# Fitting a minibinder to a Xenorhabdus toxin

A tyrosine sits in a loop of this Xenorhabdus toxin, next to an aspartate and a few residues along from a histidine and an arginine. That short stretch offers a binder aromatic rings, both kinds of charge and backbone groups for hydrogen bonding. Here a 64-residue minibinder is varied against it and the surrounding surface.

The target, which may be one domain of the toxin: MTRLLTKLKVKVLIFILMTFSHFSHSISDKIELIDLIGLKLSQSNGVGTIEACRKWNLNTDDIYKIFKISNKYEYNPHREFDYAPCDMEGKVSLNGEIWNFYINGGGITILKKNNDTIYLGCNSKECDPFFLFPFDDTNL

The starting binder: MTRTITVYYNGEPYTVTVYPGRRVRRISEPNYYVVHTEDDYVLTLYYEDGKYYVDWYYRYDDDR

Structure prediction before any mutation:
Amino acid sequence: MTRLLTKLKVKVLIFILMTFSHFSHSISDKIELIDLIGLKLSQSNGVGTIEACRKWNLNTDDIYKIFKISNKYEYNPHREFDYAPCDMEGKVSLNGEIWNFYINGGGITILKKNNDTIYLGCNSKECDPFFLFPFDDTNL
Amino acid sequence: MTRTITVYYNGEPYTVTVYPGRRVRRISEPNYYVVHTEDDYVLTLYYEDGKYYVDWYYRYDDDR
Repeated sequence: MTRLLTKLKVKVLIFILMTFSHFSHSISDKIELIDLIGLKLSQSNGVGTIEACRKWNLNTDDIYKIFKISNKYEYNPHREFDYAPCDMEGKVSLNGEIWNFYINGGGITILKKNNDTIYLGCNSKECDPFFLFPFDDTNL
Repeated sequence: MTRTITVYYNGEPYTVTVYPGRRVRRISEPNYYVVHTEDDYVLTLYYEDGKYYVDWYYRYDDDR
């Protein structure tokens, strides 16, 4: 009797712990736009490139998608991505903490909070709708 | 593999060695290309009359 009840309690406890772990959803998936500062241009030359920058827009769903599908880097991966003379800037809450975001038109995103920095890079085909340099099978 | 191409900047020709580049459809009116050079530049080029013209360029920096 006692040993059987102990085994049932242990199984129920393990099940509850597993469901709590599974039910403990990632708050990092909760992205709440706090402030959209907007498009910032780094320079005004480069007629075609700057015109593309001026027409570039990201909504909240786009920004969430970028955060979700981007790869995380332990360094600024600037040599692995294109670079555009424009960023989409703003503030976002990740797990209740406010970060500044800087989404470059070339696919790199930088998130900054105090001295903490997160580097993201979006370089899959799924990234093409969000950035200025979408994949094209025509090579130079 | 790299290629050597001629690009025009301020009316002057320059020979640059580039990694394979790609056409940029969001600014492709006319055709625009993005290329990375062996000496750490990113160039946005537009193609017109058989020539590549530098529209914009950037040299890679340290982190910002």

Every structure and every effect of a substitution comes from computer prediction, and none is measured. Each variant is built on the best design so far, called the incumbent, and all substitutions are in the binder.

1. Does Y19R/V42Q cost us anything in binding to the target? The binder's Y19, in a loop, has no lasting contact, and V42, on strand 4, only grazes the target's Y83. No, predicted binding gains greatly, and this variant becomes the incumbent. R19 finds no steady partner either, but Q42 rests against the target's D82 and Y83 and hydrogen bonds to the Y83 backbone. The pose shifts, and binder R25 gains a salt bridge to target D82. Glutamine's longer reach and polar tip are a plausible cause, though the two substitutions are not tested separately.

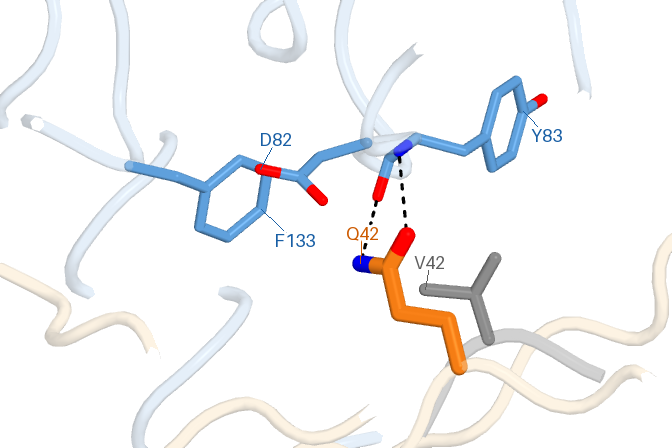
V42Q beside the target's D82, Y83 and F133, with the old side chain in gray, the new one in orange and target residues in blue. Dashes in these pictures mark polar contacts in a single prediction; the discussion ignores those that don't recur across predictions.

2. How does R22L/S28F/D62E change affinity for the target? All three sit in loops: R22 forms a salt bridge with the target's D82 and bonds to its R79 backbone, S28 brushes its A52 and K55, and D62 just reaches its R79. Predicted affinity falls sharply. F28 settles against target A52, but L22 only skims target L140 and E62 has no stable contact. Leucine cannot replace arginine's polar interactions, which may account for part of the loss.

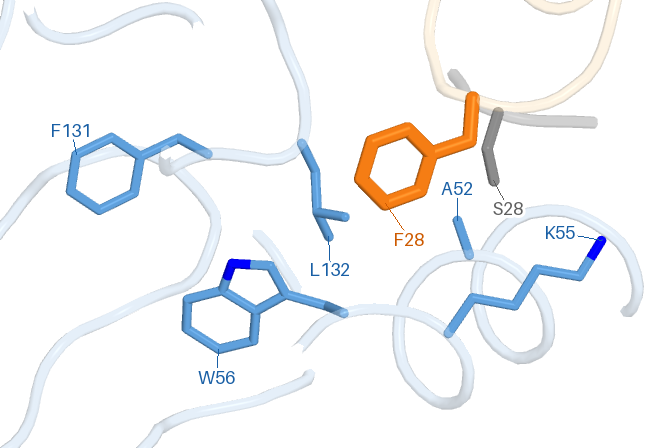
S28F with the target's A52, K55, W56, F131 and L132.

3. Would swapping the incumbent for the Y60P variant improve our hit against the target? The loop residue Y60 lies against the target's H78 and R79 and hydrogen bonds to its F81 backbone. No, the prediction is a setback. P60 keeps only the H78 contact, and binder W56 loses touch with target A84. Proline probably falls short because it has neither tyrosine's reach nor a hydrogen bond donor.

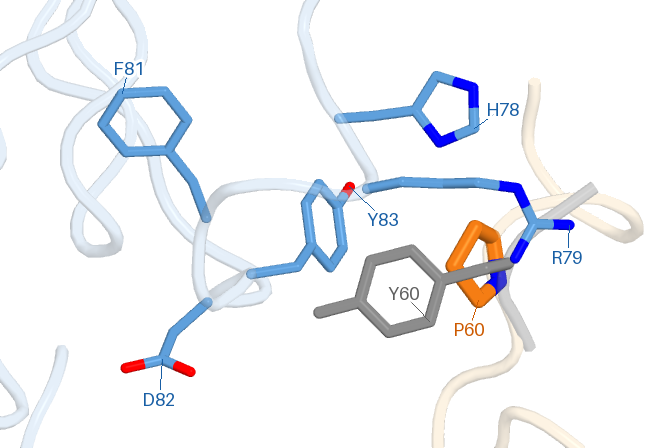
Y60P with the target's H78, R79, F81, D82 and Y83.

4. Is the R23P/Y32R variant a stronger or weaker binder than the incumbent? R23, in a loop, leans on the target's F135 and D137, while Y32, on strand 3, covers the target's G48 and bonds to its backbone. It is predicted to be much weaker. No reliable pose emerges, so there are no new contacts to read. Proline may constrain the loop, and flexible, charged arginine may be a poor substitute for a flat ring over glycine, but neither idea is tested alone.

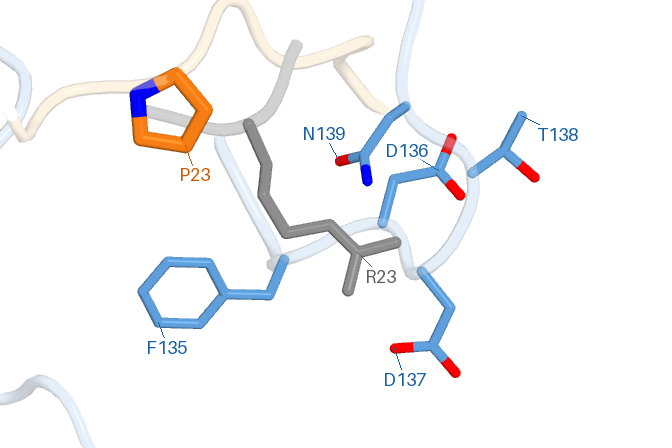
R23P with the target's F135, D136, D137, T138 and N139.

5. Does the Q42M/D55E/R64A variant hold on to the target more tightly? Q42 bonds to the target's Y83 backbone, and the terminal R64 brushes its N76 and H78. D55, on strand 5, hydrogen bonds to the backbone of the target's V47, G48 and T49 and to the T49 side chain. Seemingly not; its modelled grip loosens a great deal. M42 touches the target's D82, Y83 and F133 but loses the backbone bond, and A64 makes no steady contact. E55 keeps the hydrogen bonds, though it no longer nestles against target V47. The missing amide at 42 could be responsible, as could the strain of fitting a longer acid at 55.

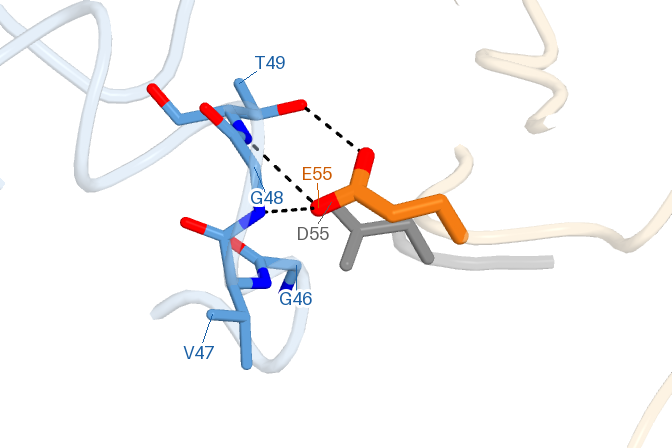
D55E with the target's G46, V47, G48 and T49.

6. Does R23T/Y58F/D62Y cost us anything in binding? R23 lies along the target's F135 and D137, Y58 on strand 5 meets its Y83, and D62 grazes its R79. Yes, a lot of predicted binding is lost. T23 hardly reaches the old partners, whereas F58 preserves the Y83 contact. Y62 presses on target R79, which binder Y60 now releases. The shorter side chain at 23 or competition between the two tyrosines may explain the drop.

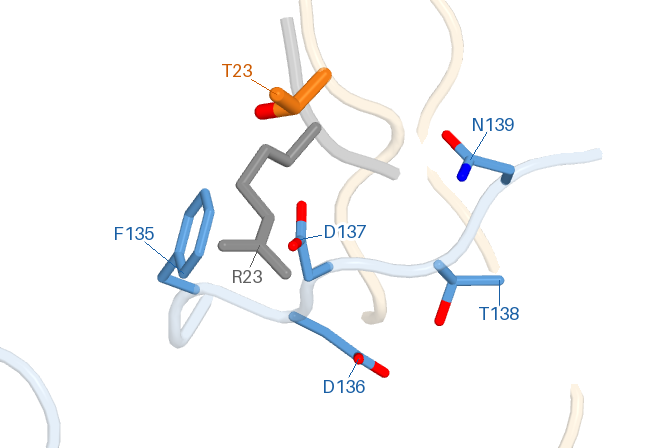
R23T with the target's F135, D136, D137, T138 and N139.

7. How does D55V/R64L change affinity? D55 holds its hydrogen bond network at the target's V47, G48 and T49, while R64 only skims the target's N76 and H78. It probably lowers it, and the computed drop is large. The variant cannot be placed on the target with confidence. Those three target residues begin a helix, where free backbone NH groups welcome a carboxylate. Valine's side chain cannot accept their hydrogen bonds, making D55V the likelier cause, although it is not isolated.

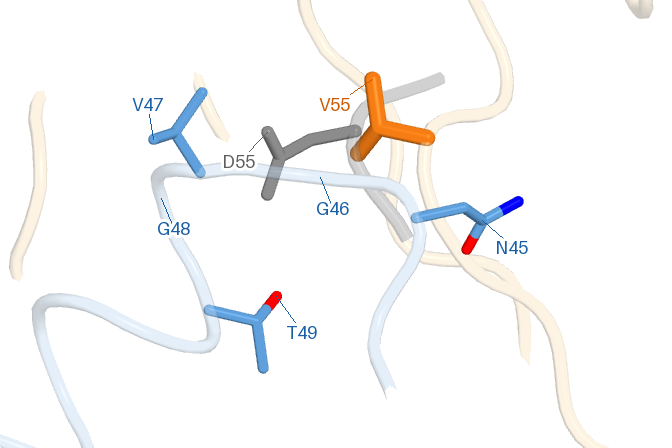
D55V with the target's N45, G46, V47, G48 and T49.

8. Would swapping the incumbent for R26K/I27F/Q42V improve our hit? In one binder loop, R26 contacts the target's D136 and I27 its G48, A52 and F133, while on strand 4 Q42 engages its D82 and Y83. No, it is a major predicted setback. K26 makes only glancing contacts, F27 sits against the target's T49 and F133, and V42 again scarcely reaches its Y83. Binder Y32 also loses its bond to target G48. Giving up the glutamine's backbone bond is a reasonable suspect, in line with variants 1 and 5.

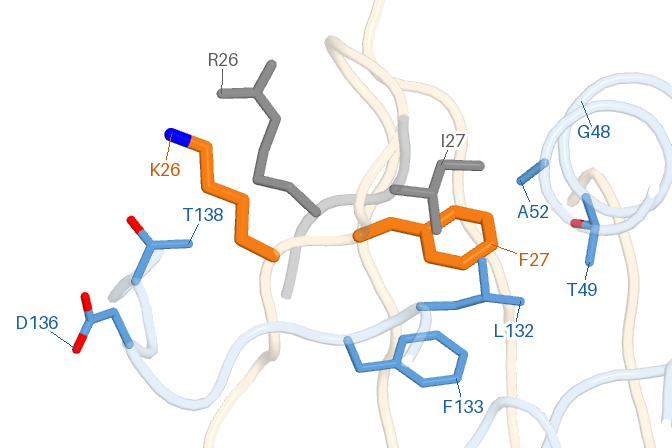
I27F and R26K with the target's G48, T49, A52, L132, F133, D136 and T138.

9. Is I27F/T44I/Y58F a stronger or weaker binder than the incumbent? I27 touches the target's G48, A52 and F133, T44 on strand 4 hydrogen bonds to its T49, and Y58 rests on its Y83. It is predicted to be stronger, and all three substitutions carry forward. F27 spans the target's T49, A52, L132 and F133, I44 meets its T49 and F133, and F58 stays on its Y83. Binder S28 also gains a backbone-to-backbone hydrogen bond with target L132. Fuller nonpolar packing around F133 seems to outweigh the lost threonine bond, with the credit belonging to the set.

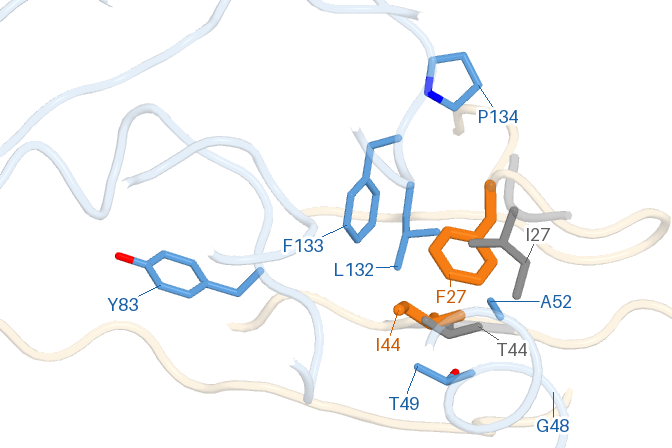
I27F and T44I with the target's G48, T49, A52, Y83, L132, F133 and P134.

10. Does Q42D/F58I/R64Y hold on to the target more tightly? Q42 touches the target's D82 and bonds to its Y83 backbone, F58 lies against that same tyrosine, and R64 brushes the target's H78 and Y83. Seemingly not; the predicted grip is far looser. Without a trustworthy pose, only general chemistry suggests why. Aspartate at 42 would lack glutamine's donor and put negative charge near target D82, while isoleucine at 58 would take an aromatic partner away from target Y83.

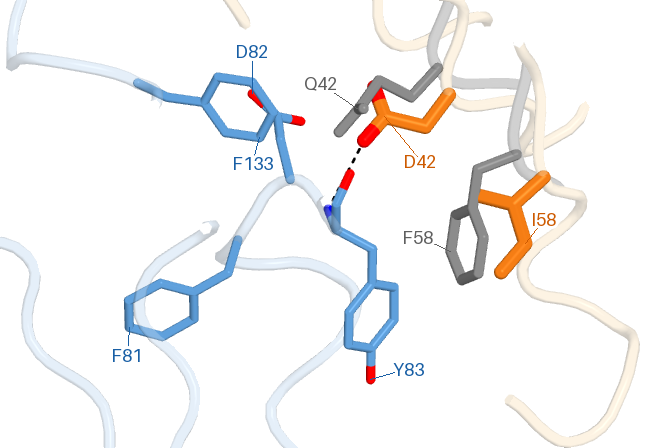
Q42D and F58I with the target's F81, D82, Y83 and F133.

11. Does T37I cost us anything in binding? T37 sits on strand 3 and has no lasting contact with the target. Yes, the computed loss is large. I37 makes no steady contact either, yet the pose shifts: binder R22 gains bonds to the target's R79 and D82, while binder Y60 slips off R79. These contacts do not explain the size of the loss. An indirect effect on the binder's own shape is possible.

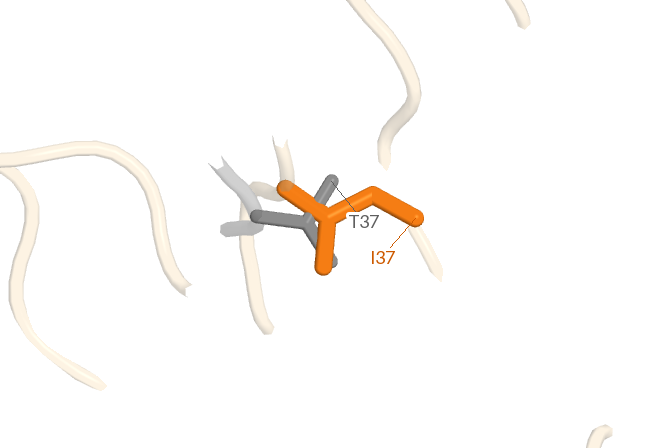
T37I, with no target residue near enough to be drawn.

12. How does S28D/I44T change affinity? S28 lies against the target's L132 and hydrogen bonds to its backbone, and I44 contacts the target's T49 and F133. It is expected to lower it steeply. D28 loses the bonds and only grazes L132, while T44 has just a faint contact with T49 and does not recover its earlier hydrogen bond. Both substitutions thin the contact with the target's L132 and F133, so either or both may be responsible.

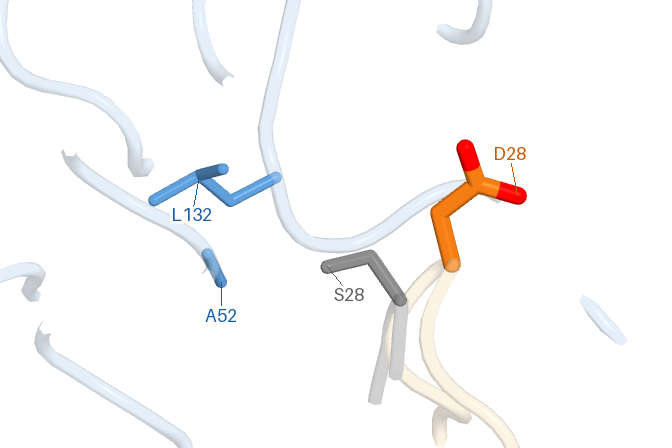
S28D with the target's A52 and L132.

13. Would replacing the incumbent with F27M/H36N improve our hit? F27 bridges the target's T49, A52, L132 and F133, and H36 on strand 3 hydrogen bonds to its D82. No, the modelled result is a setback. M27 retains only F133, and N36 barely reaches D82, although binder R22 gains a salt bridge there. Methionine probably fills the space between the target's helix and loop less well than a broad ring, and the lost histidine bond may add to the cost.

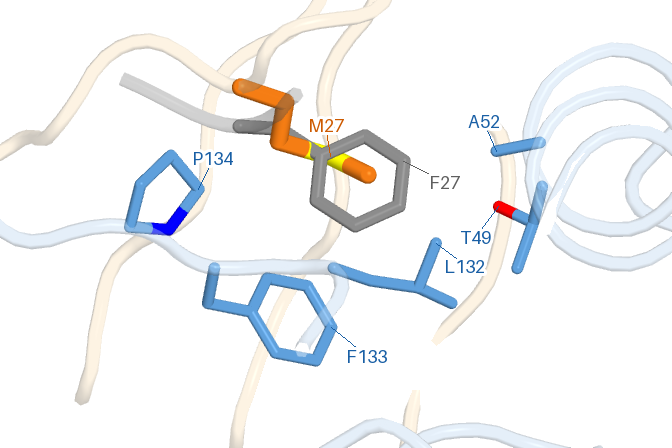
F27M with the target's T49, A52, L132, F133 and P134.

14. Is the D63A variant a stronger or weaker binder than the incumbent? D63, in the binder's tail, has no stable partner on the target. The prediction is stronger, making this the new incumbent. A63 tucks against the target's H78 and Y83. Farther away, binder Y9 meets target N45 and the backbone of binder D55 bonds to the target's S44 and G46, though binder I44 leaves target T49. This lone substitution earns the credit, perhaps because a small methyl group can settle against rings where a carboxylate would prefer to stay in water.

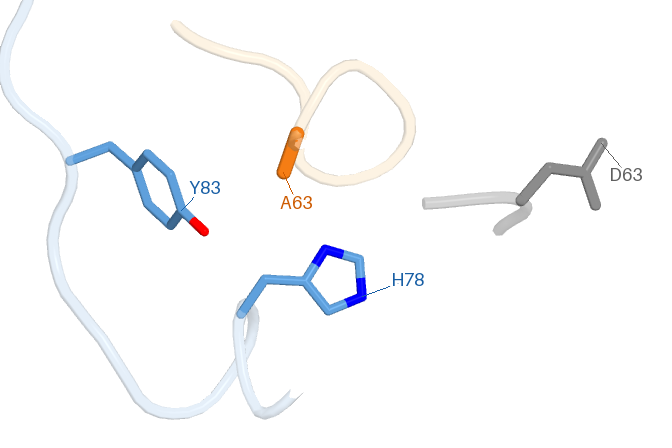
D63A with the target's H78 and Y83, the old binder laid onto the new pose.

15. Does R19A/R23L/H36L hold on to the target more tightly? R19 sits near the like charge of the target's R79, R23 skims its T138 and N139, and H36 bonds to its D82. Seemingly not; the computed grip loosens. L23 rests against target N139, but A19 and L36 have no steady contacts. Any relief from charge repulsion appears to be outweighed, possibly by losing the bond between H36 and D82, as also happens in variant 13.

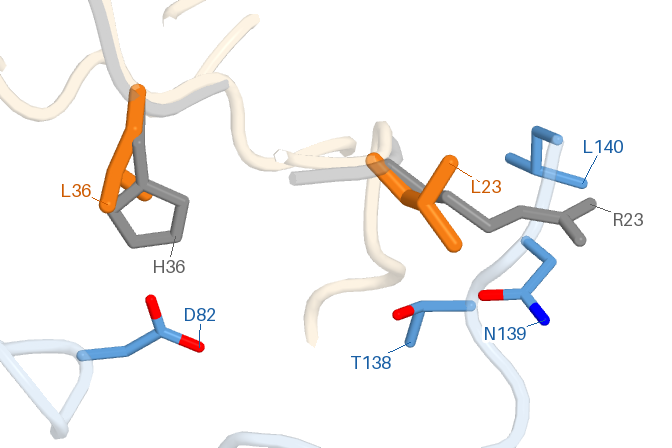
R23L and H36L with the target's D82, T138, N139 and L140.

16. Does Y32N/D40Q/W56H cost us anything in binding? Y32 covers the target's G48, and D40 on strand 4 forms a salt bridge with its R79. W56, on strand 5, bonds to the target's Q43 backbone and fits among its S44, T49, Y83, A84 and P85. Yes, predicted binding suffers heavily. N32 finds a hydrogen bond to target T49, but Q40 loses the salt bridge and H56 keeps only P85. Histidine seems too small for the space tryptophan fills, though all three substitutions may contribute.

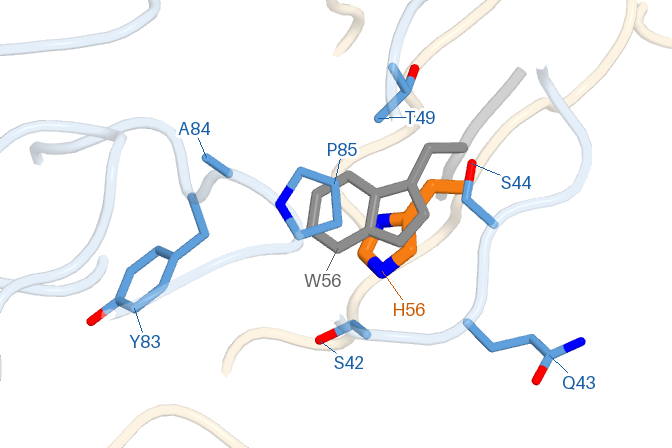
W56H with the target's S42, Q43, S44, T49, Y83, A84 and P85.

17. How does Y60V change affinity? Y60 now lies against the target's H78, R79 and Y83, with hydrogen bonds to H78 and the F81 backbone. It probably lowers it, according to the prediction. V60 keeps only the R79 contact, and new contacts from binder V34 to target D82 and binder R64 to target Y83 do not compensate. As with proline, a short nonpolar side chain appears unable to span this loop as tyrosine does.

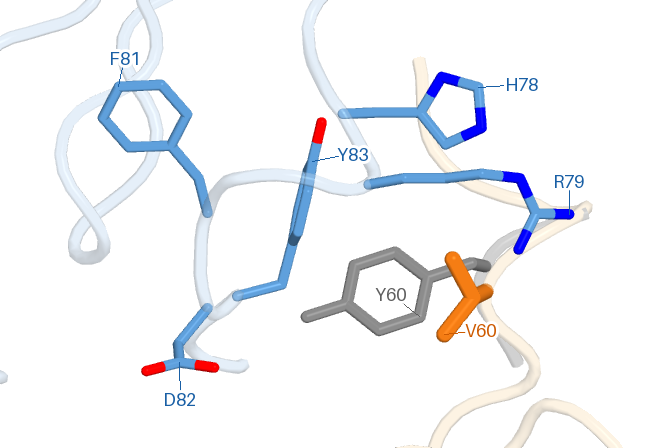
Y60V with the target's H78, R79, F81, D82 and Y83.

The best design overall is variant 14, which carries Y19R/I27F/V42Q/T44I/Y58F/D63A. It is predicted to bind far better than the starting design, and its interface is modelled with confidence.

Its sequence: MTRTITVYYNGEPYTVTVRPGRRVRRFSEPNYYVVHTEDDYQLILYYEDGKYYVDWYFRYDDAR

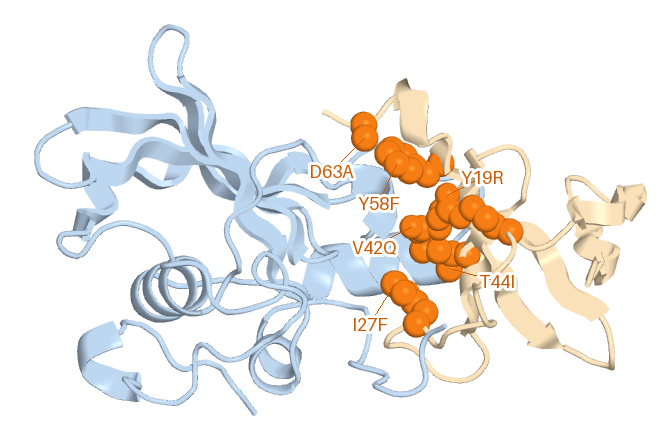
The whole final complex, with the target in pale blue, the binder in pale orange and the side chains that differ from the start as orange spheres.

So what does this target want from a binder? Around its Y83, the predictions favor aromatic residues at binder positions 56, 58 and 60, with a small alanine at 63. Tryptophan offers breadth at 56, phenylalanine suffices at 58, and tyrosine supplies both reach and a hydrogen bond at 60. The evidence is cleanest for 60 and 63, which are each changed alone, while most other preferences are inferred from grouped substitutions.

For the target's polar groups, the predictions favor closely matched partners. Binder D55 caps the helix that begins at target V47, Q42 bonds to the target's Y83 backbone, H36 and R22 engage its D82, and D40 pairs with its R79. Near the target's L132 and F133, the preferred combination is nonpolar bulk from binder F27 and I44, with a small S28 pairing backbone to backbone. The ring of binder Y32 covers target G48.

The predictions argue against shrinking the aromatic contacts, replacing those polar partners with nonpolar side chains, or putting an acid at binder position 28, 42 or 63. They also favor keeping threonine over isoleucine at binder position 37, where a residue with no steady target contact still affects how the whole binder sits.